# An antibody Fv against a bacterial DUF4248 domain

The binder covered a largely helical face of a bacterial DUF4248 domain-containing protein, where arginines lay among aromatic and aliphatic side chains, bordered by loops and the C-terminal tail. All structures and binding effects described here were computed, not measured.

Target: MPDEDFKIRSYGFQELAQLYLPHIQPRSASIRLRAWIDRSPELSQKLENLGLLKGCRILTPEMVREIVKVVGKP

Starting Fv: VH: EVQLVESGAEVKKPGASVKVSCKASGYIFTGDFLHWVRQAPGQRLEWMGWIYPHNGNTKYSQKFQDRVTITRDTSASTAYMELSSLRSEDTAIYYCARLSFDPDDSSDSDSYRLTMYWGQGTLVTVSS VL: QSALTQPASVSGSPGQSITISCTGTSSDVGLGNYVSWFQQHPGKAPKLMLYDVSKRPSGVSSRFSGSKSGNTASLTISGLQAEDEADYYCSSYDLGSPRVFGGGTKLTVL

A model of the two together, with the target as the first chain:
Amino acid sequence: MPDEDFKIRSYGFQELAQLYLPHIQPRSASIRLRAWIDRSPELSQKLENLGLLKGCRILTPEMVREIVKVVGKP
Amino acid sequence: EVQLVESGAEVKKPGASVKVSCKASGYIFTGDFLHWVRQAPGQRLEWMGWIYPHNGNTKYSQKFQDRVTITRDTSASTAYMELSSLRSEDTAIYYCARLSFDPDDSSDSDSYRLTMYWGQGTLVTVSS
Amino acid sequence: QSALTQPASVSGSPGQSITISCTGTSSDVGLGNYVSWFQQHPGKAPKLMLYDVSKRPSGVSSRFSGSKSGNTASLTISGLQAEDEADYYCSSYDLGSPRVFGGGTKLTVL
Repeated sequence: MPDEDFKIRSYGFQELAQLYLPHIQPRSASIRLRAWIDRSPELSQKLENLGLLKGCRILTPEMVREIVKVVGKP
Repeated sequence: EVQLVESGAEVKKPGASVKVSCKASGYIFTGDFLHWVRQAPGQRLEWMGWIYPHNGNTKYSQKFQDRVTITRDTSASTAYMELSSLRSEDTAIYYCARLSFDPDDSSDSDSYRLTMYWGQGTLVTVSS
Repeated sequence: QSALTQPASVSGSPGQSITISCTGTSSDVGLGNYVSWFQQHPGKAPKLMLYDVSKRPSGVSSRFSGSKSGNTASLTISGLQAEDEADYYCSSYDLGSPRVFGGGTKLTVL
């Protein structure tokens, strides 16, 4: 893999979820990542302020940075 | 079948440390958050912290953050909670608990169902 | 330490409905829909009865229902049965913030 180290960049929502949860189905990974965000009110508010809306499939680098602050790097 | 099996009861003196283990089976250990909660006799439940075993990230209650360390060994599917500088008021049952967010099979394909499993509890007695 | 306020005890007769309140602040109970309810029989680990205010895990009877208004969440048990006699705890669950538990309510079935 050319990118073995985790880097802050844009990710697909499912793409990032699979980095956290590499051993489950991609859709299940996305559901869990969304649940983690939904159940972190401060993180949810920060992401909403950064433009993350329901159904968004793309995470900007700034959004990814905020997620990593709460859950850690994948 | 999901199981969380905790280590046996402990008797400690004030000032000592205790380390309680929680061995997980029946699910992907790295895929769910694991919480530690305690309950002193006749008292409310107290949340101590969580760990995400995939990356080892933790969050601690402000009450315990100076004395608690939560760790894991992914190869053994085991989490640990260590509480230092024990006092008599630390006498309690210590539980580990698994929190899982599973897909809900309803017509809403993005919904999930919360499931929670508990260890059997570990009695820690701190007496002089 | 912030704690959620519950009545110390409630009682009811078989077949009645009872309600247990859980009052917090705008920063816990009032913040989103992250309220859970736990049932605990003596000597047993807690059992999750409701999450997200009103959702039931698999295997929990529909006699257990929940609601929230402002900073107060409520657990209602309809058709009260002897086995419902237990301690009940509310909590504000939040992955990014620590859980805050209520002091517990002892339910007695007369």

HC and LC denote the heavy and light chains, each numbered sequentially. CDR-H3 lay along the target helix bearing R32, W36 and R39, CDR-H2 reached target Y20 and the stretch from V70 to P74, and the LC gathered around target R39 and P41. Each trial was made on the best design so far, called the parent.

1. HC D32R reversed the charge of a CDR-H1 aspartate that formed a salt bridge with target R32. Predicted affinity fell sharply, and the complex could no longer be modelled reliably. HC R98 already lay near target R32, so the mutation probably crowded positive charges together while removing the acid that offset them.

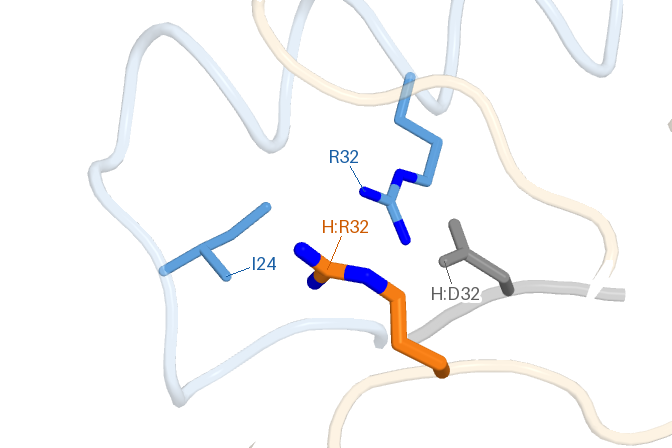
HC D32R with target I24 and R32; in the close-ups, the old side chain is gray, the new one orange and the target's residues blue. Each close-up shows one of several predicted models, with close polar atoms joined by dashes; only those that persist from model to model count as bonds in the text.

2. LC N33D added a charge in CDR-L1, where the asparagine had no consistent contact with the target. The predicted effect on binding was favorable, and this design became the parent. The aspartate found no regular partner either, so contacts did not explain the gain. Longer-range attraction to the arginine-rich face was one possibility.

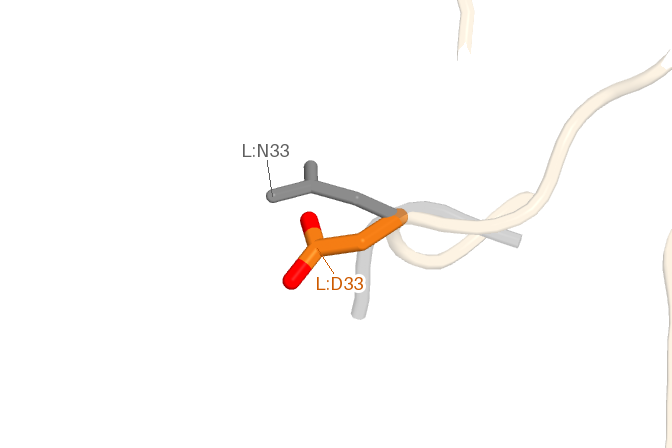
LC N33D, with no target residue near enough to be drawn.

3. HC D110T replaced a CDR-H3 aspartate that only grazed target I31. The variant was predicted to bind about as strongly as the parent, which was kept. The threonine made no lasting contact. HC Y52 picked up target V71, while hydrogen bonds to target L19 and R27 disappeared elsewhere. The acid at this position seemed dispensable.

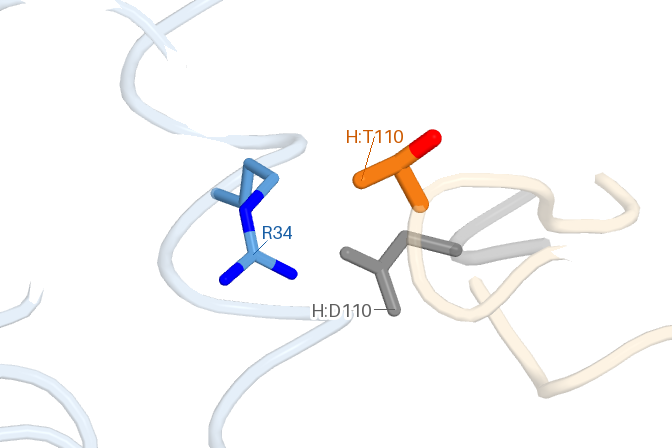
HC D110T with target R34.

4. HC G31T put a side chain on a CDR-H1 glycine whose backbone hydrogen-bonded to target R32. Computed affinity rose, and the mutation was carried forward. The threonine rested against target L21 and the backbone bond was no longer seen. A small, partly nonpolar side chain probably covered a patch of leucine that glycine could not reach.

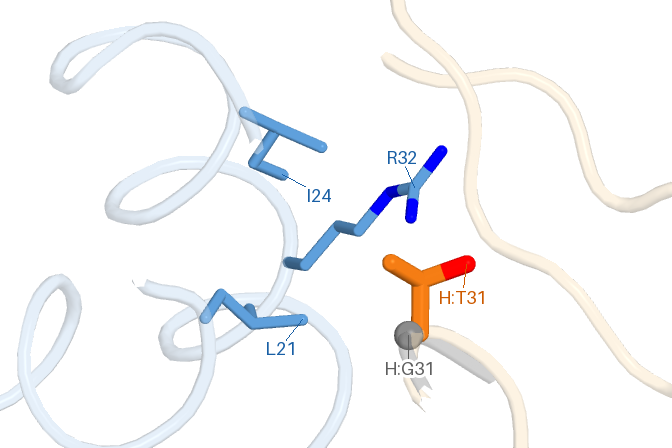
HC G31T with target L21, I24 and R32.

5. HC D102P, HC Y112D and LC D52A were made together. HC D102 had formed a salt bridge with target R32, and LC D52 in CDR-L2 another with target R39. HC Y112 had lain across target I31 and A35 and hydrogen-bonded to R39. The predicted effect was strongly unfavorable, and no dependable binding mode emerged. Losing partners of both arginines along with an aromatic surface was probably too much, though no single mutation could be blamed.

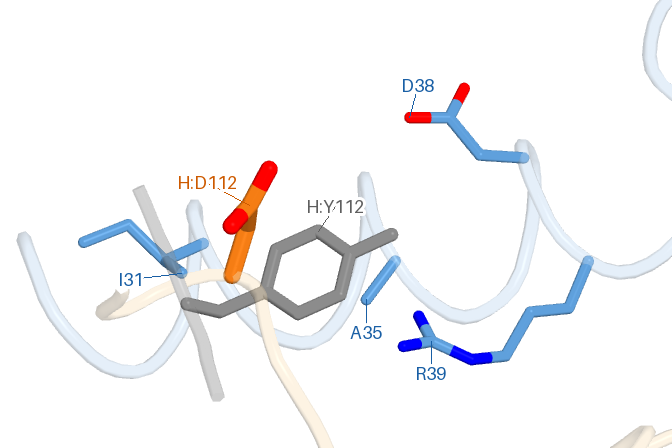
HC Y112D with target I31, A35, D38 and R39.

6. HC Y112R changed only that CDR-H3 tyrosine, with its contacts to target I31, A35 and R39. This binder was expected to bind more weakly than the parent. The arginine kept only I31, HC F101 lost its backbone bond to target R32, and the CDR-H2 contacts rearranged. A flexible cation was probably a poor substitute for a ring that could both cover the helix and hydrogen-bond to an arginine.

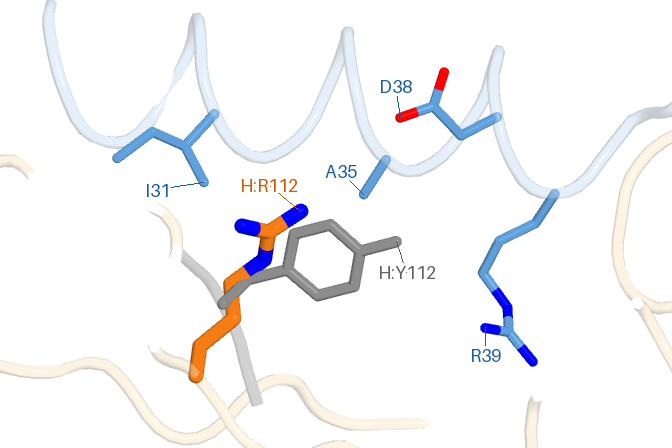
HC Y112R with target I31, A35, D38 and R39.

7. HC L114R replaced a CDR-H3 leucine that just brushed target R39. Predicted affinity dropped steeply, and the binder could not be placed on the target with any certainty. So marginal a contact hardly accounted for the loss. The new charge may have repelled R39, or the leucine may have helped support its own loop.

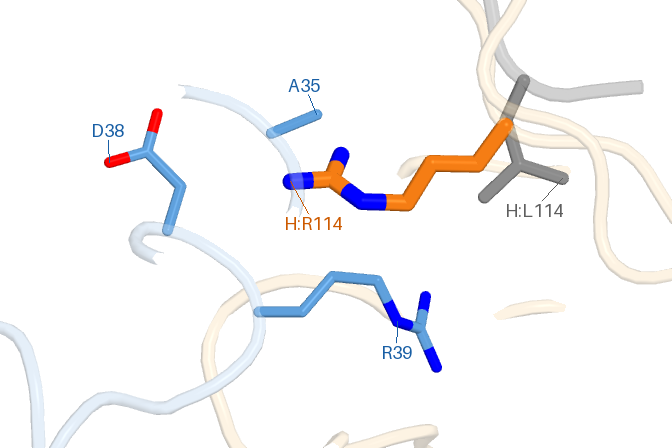
HC L114R with target A35, D38 and R39.

8. LC Y93F removed the hydroxyl from a CDR-L3 tyrosine that leaned on target R39. The computed effect on binding was essentially neutral, and the tyrosine was retained. The phenylalanine made no persistent contact with the target, suggesting that neither the hydroxyl nor this touch on R39 contributed much.

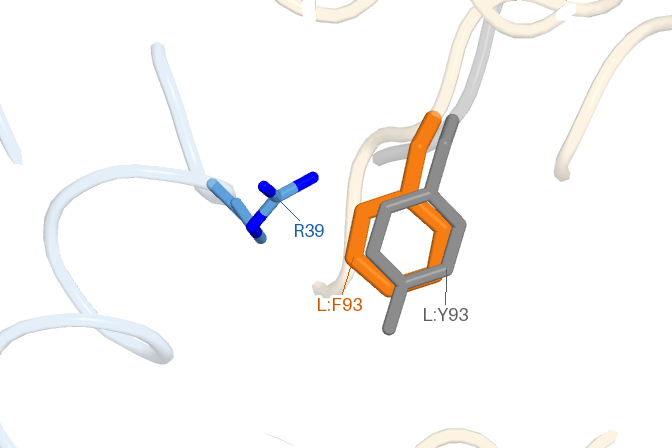
LC Y93F with target R39.

9. HC F33A removed a CDR-H1 ring that sat against target W36 and V71. The variant was predicted to bind far more weakly than the parent. Alanine reached neither residue, and HC Y52 and H54 lost their hold on target L19 and Y20. New contacts with target H23, R32 and D38 did not compensate. The ring probably filled a hydrophobic site and helped seat CDR-H2 beside it.

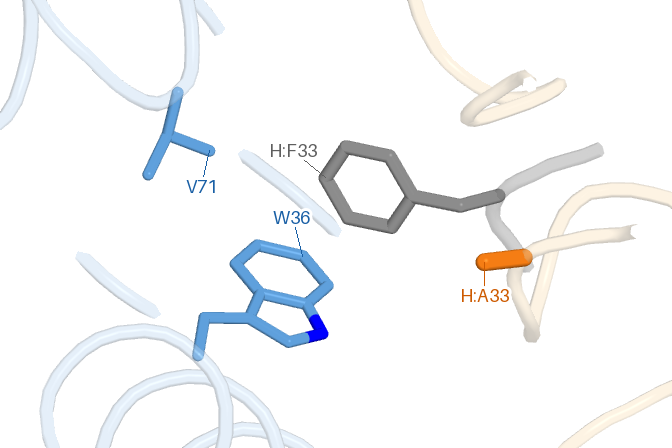
HC F33A with target W36 and V71.

10. LC Y34Q replaced a CDR-L1 tyrosine that lay against target D38 and R39 and hydrogen-bonded to the D38 backbone. Modelled affinity declined markedly. The glutamine touched only target P41, and CDR-H2 contacts shifted around target V71. Although glutamine can form hydrogen bonds, it apparently lacked the reach and flat surface that suited this end of the helix.

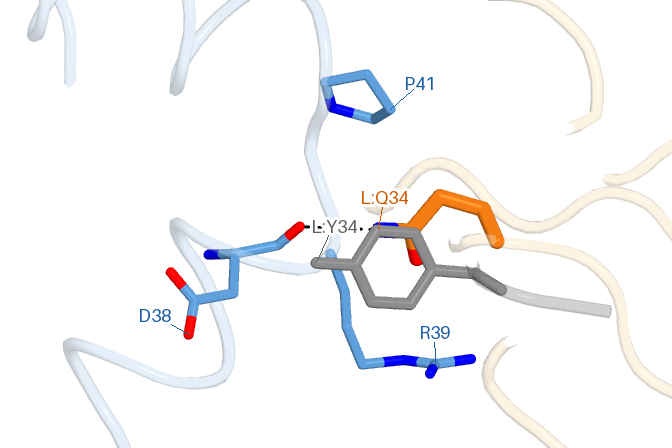
LC Y34Q with target D38, R39 and P41.

11. LC L95T shortened a CDR-L3 leucine that touched target W36 and shared a main-chain hydrogen bond with target R39. The predicted effect was close to nil, and the parent stood. The threonine held neither contact, HC Y112 lost its bond to target R39, and LC R99 came near that like charge. Why these changes cost so little was unclear, but the leucine appeared nonessential.

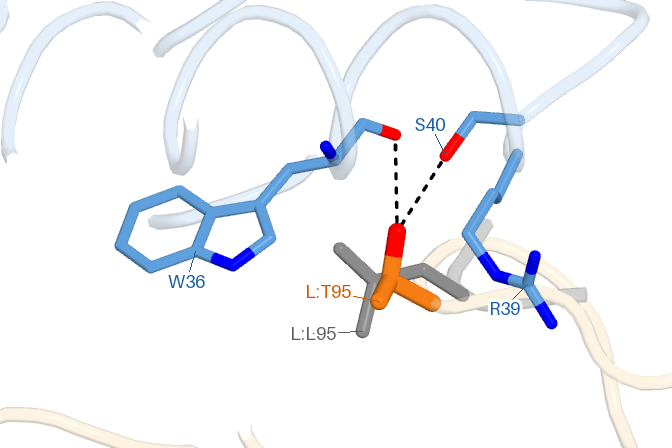
LC L95T with target W36, R39 and S40.

12. HC F101R, HC P103E and LC D94E were combined. In CDR-H3, F101 had covered target A35, W36 and R39 and bonded to target R32 through its backbone, while P103 touched target S28. LC D94 in CDR-L3 had met target P41. This binder was predicted to bind much more weakly than the parent and yielded no trustworthy complex. Trading a central ring for a cation among arginines was a plausible cause, but the mutations were not separated.

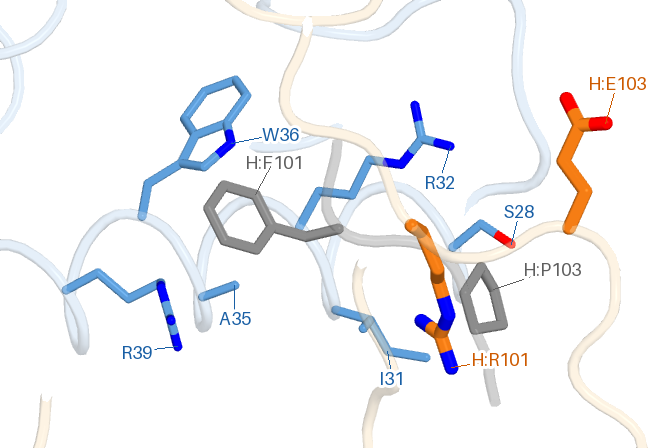
HC F101R and P103E with target S28, I31, R32, A35, W36 and R39.

13. HC F33H put a smaller, more polar ring in place of the phenylalanine against target W36 and V71. Predicted affinity decreased, though less than with alanine. The histidine kept W36 but not V71, and HC S109 lost its backbone bond to target R27. The order of phenylalanine, histidine, then alanine suggested that the site rewarded nonpolar ring surface.

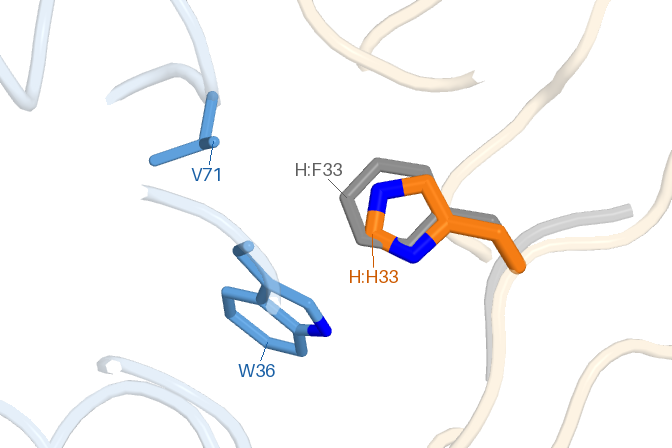
HC F33H with target W36 and V71.

14. HC D102G, HC D110S and LC D94P replaced three aspartates at once. In the current parent, HC D102 and D110 formed salt bridges with target R32 and R27, respectively, and LC D94 touched target P41. The computed effect on binding was favorable, and all three mutations were carried forward. The glycine and serine only skimmed target I31 and K54, the proline settled against target R39, and HC Y112 gained a hydrogen bond to target D38. HC H54 and P103 gave up some contacts. Exposed salt bridges often yield little net energy, and glycine and proline may have let the loops fit better, but the credit could not be divided.

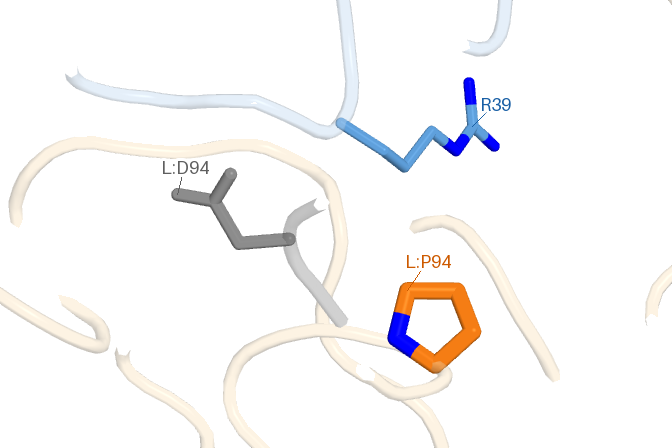
LC D94P with target R39.

15. HC P103L replaced the CDR-H3 proline that now rested on target I31. The variant was predicted to bind far more weakly than the parent and was set aside. Leucine still touched I31, but HC S100 lost its hydrogen bond to target R32 and HC Y52 left target V71. Proline's value probably lay in constraining the loop, particularly with a flexible glycine now beside it.

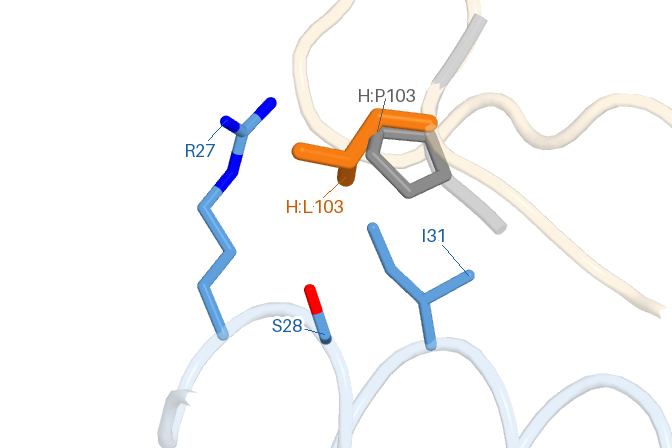
HC P103L with target R27, S28 and I31.

The best design came from trial 14 and carried HC G31T, D102G and D110S with LC N33D and D94P. It was predicted to bind far better than the starting Fv, with a confidently modelled interface.

Final Fv: VH: EVQLVESGAEVKKPGASVKVSCKASGYIFTTDFLHWVRQAPGQRLEWMGWIYPHNGNTKYSQKFQDRVTITRDTSASTAYMELSSLRSEDTAIYYCARLSFGPDDSSDSSSYRLTMYWGQGTLVTVSS VL: QSALTQPASVSGSPGQSITISCTGTSSDVGLGDYVSWFQQHPGKAPKLMLYDVSKRPSGVSSRFSGSKSGNTASLTISGLQAEDEADYYCSSYPLGSPRVFGGGTKLTVL

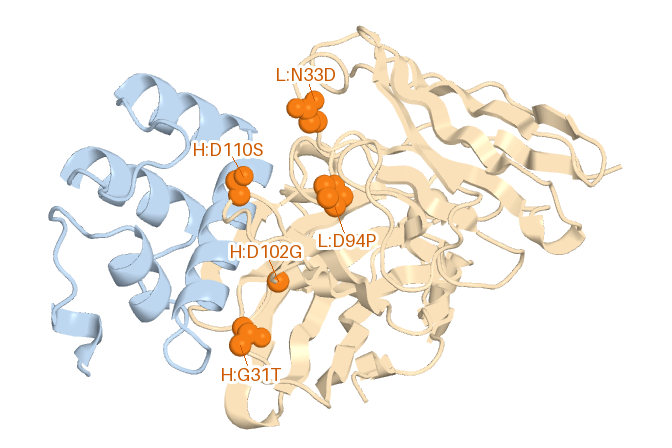
The whole final complex, with the target in pale blue, the binder in pale orange and the side chains that differ from the start as orange spheres.

For this target, the predictions favored aromatic cover of the central helix: phenylalanine at HC 33 against target W36, and tyrosines at HC 112 and LC 34 around target D38 and R39. They also favored an acid at HC 32 facing target R32, threonine over glycine at HC 31 beside target L21, proline at HC 103 and, for less evident reasons, aspartate at LC 33. HC F101 on the helix and LC D52 opposite target R39 stayed in the interface but were only tested in combination. The CDR-H2 contacts with target Y20 and the tail were never tested directly.

The predictions argued against shrinking the rings at HC 33 and LC 34, and against arginine at HC 32, 112 or 114, near the target's own arginines. Yet not every acid was needed, since glycine at HC 102, serine at HC 110 and proline at LC 94 were favored as a set, and LC 93 and 95 tolerated the changes tried.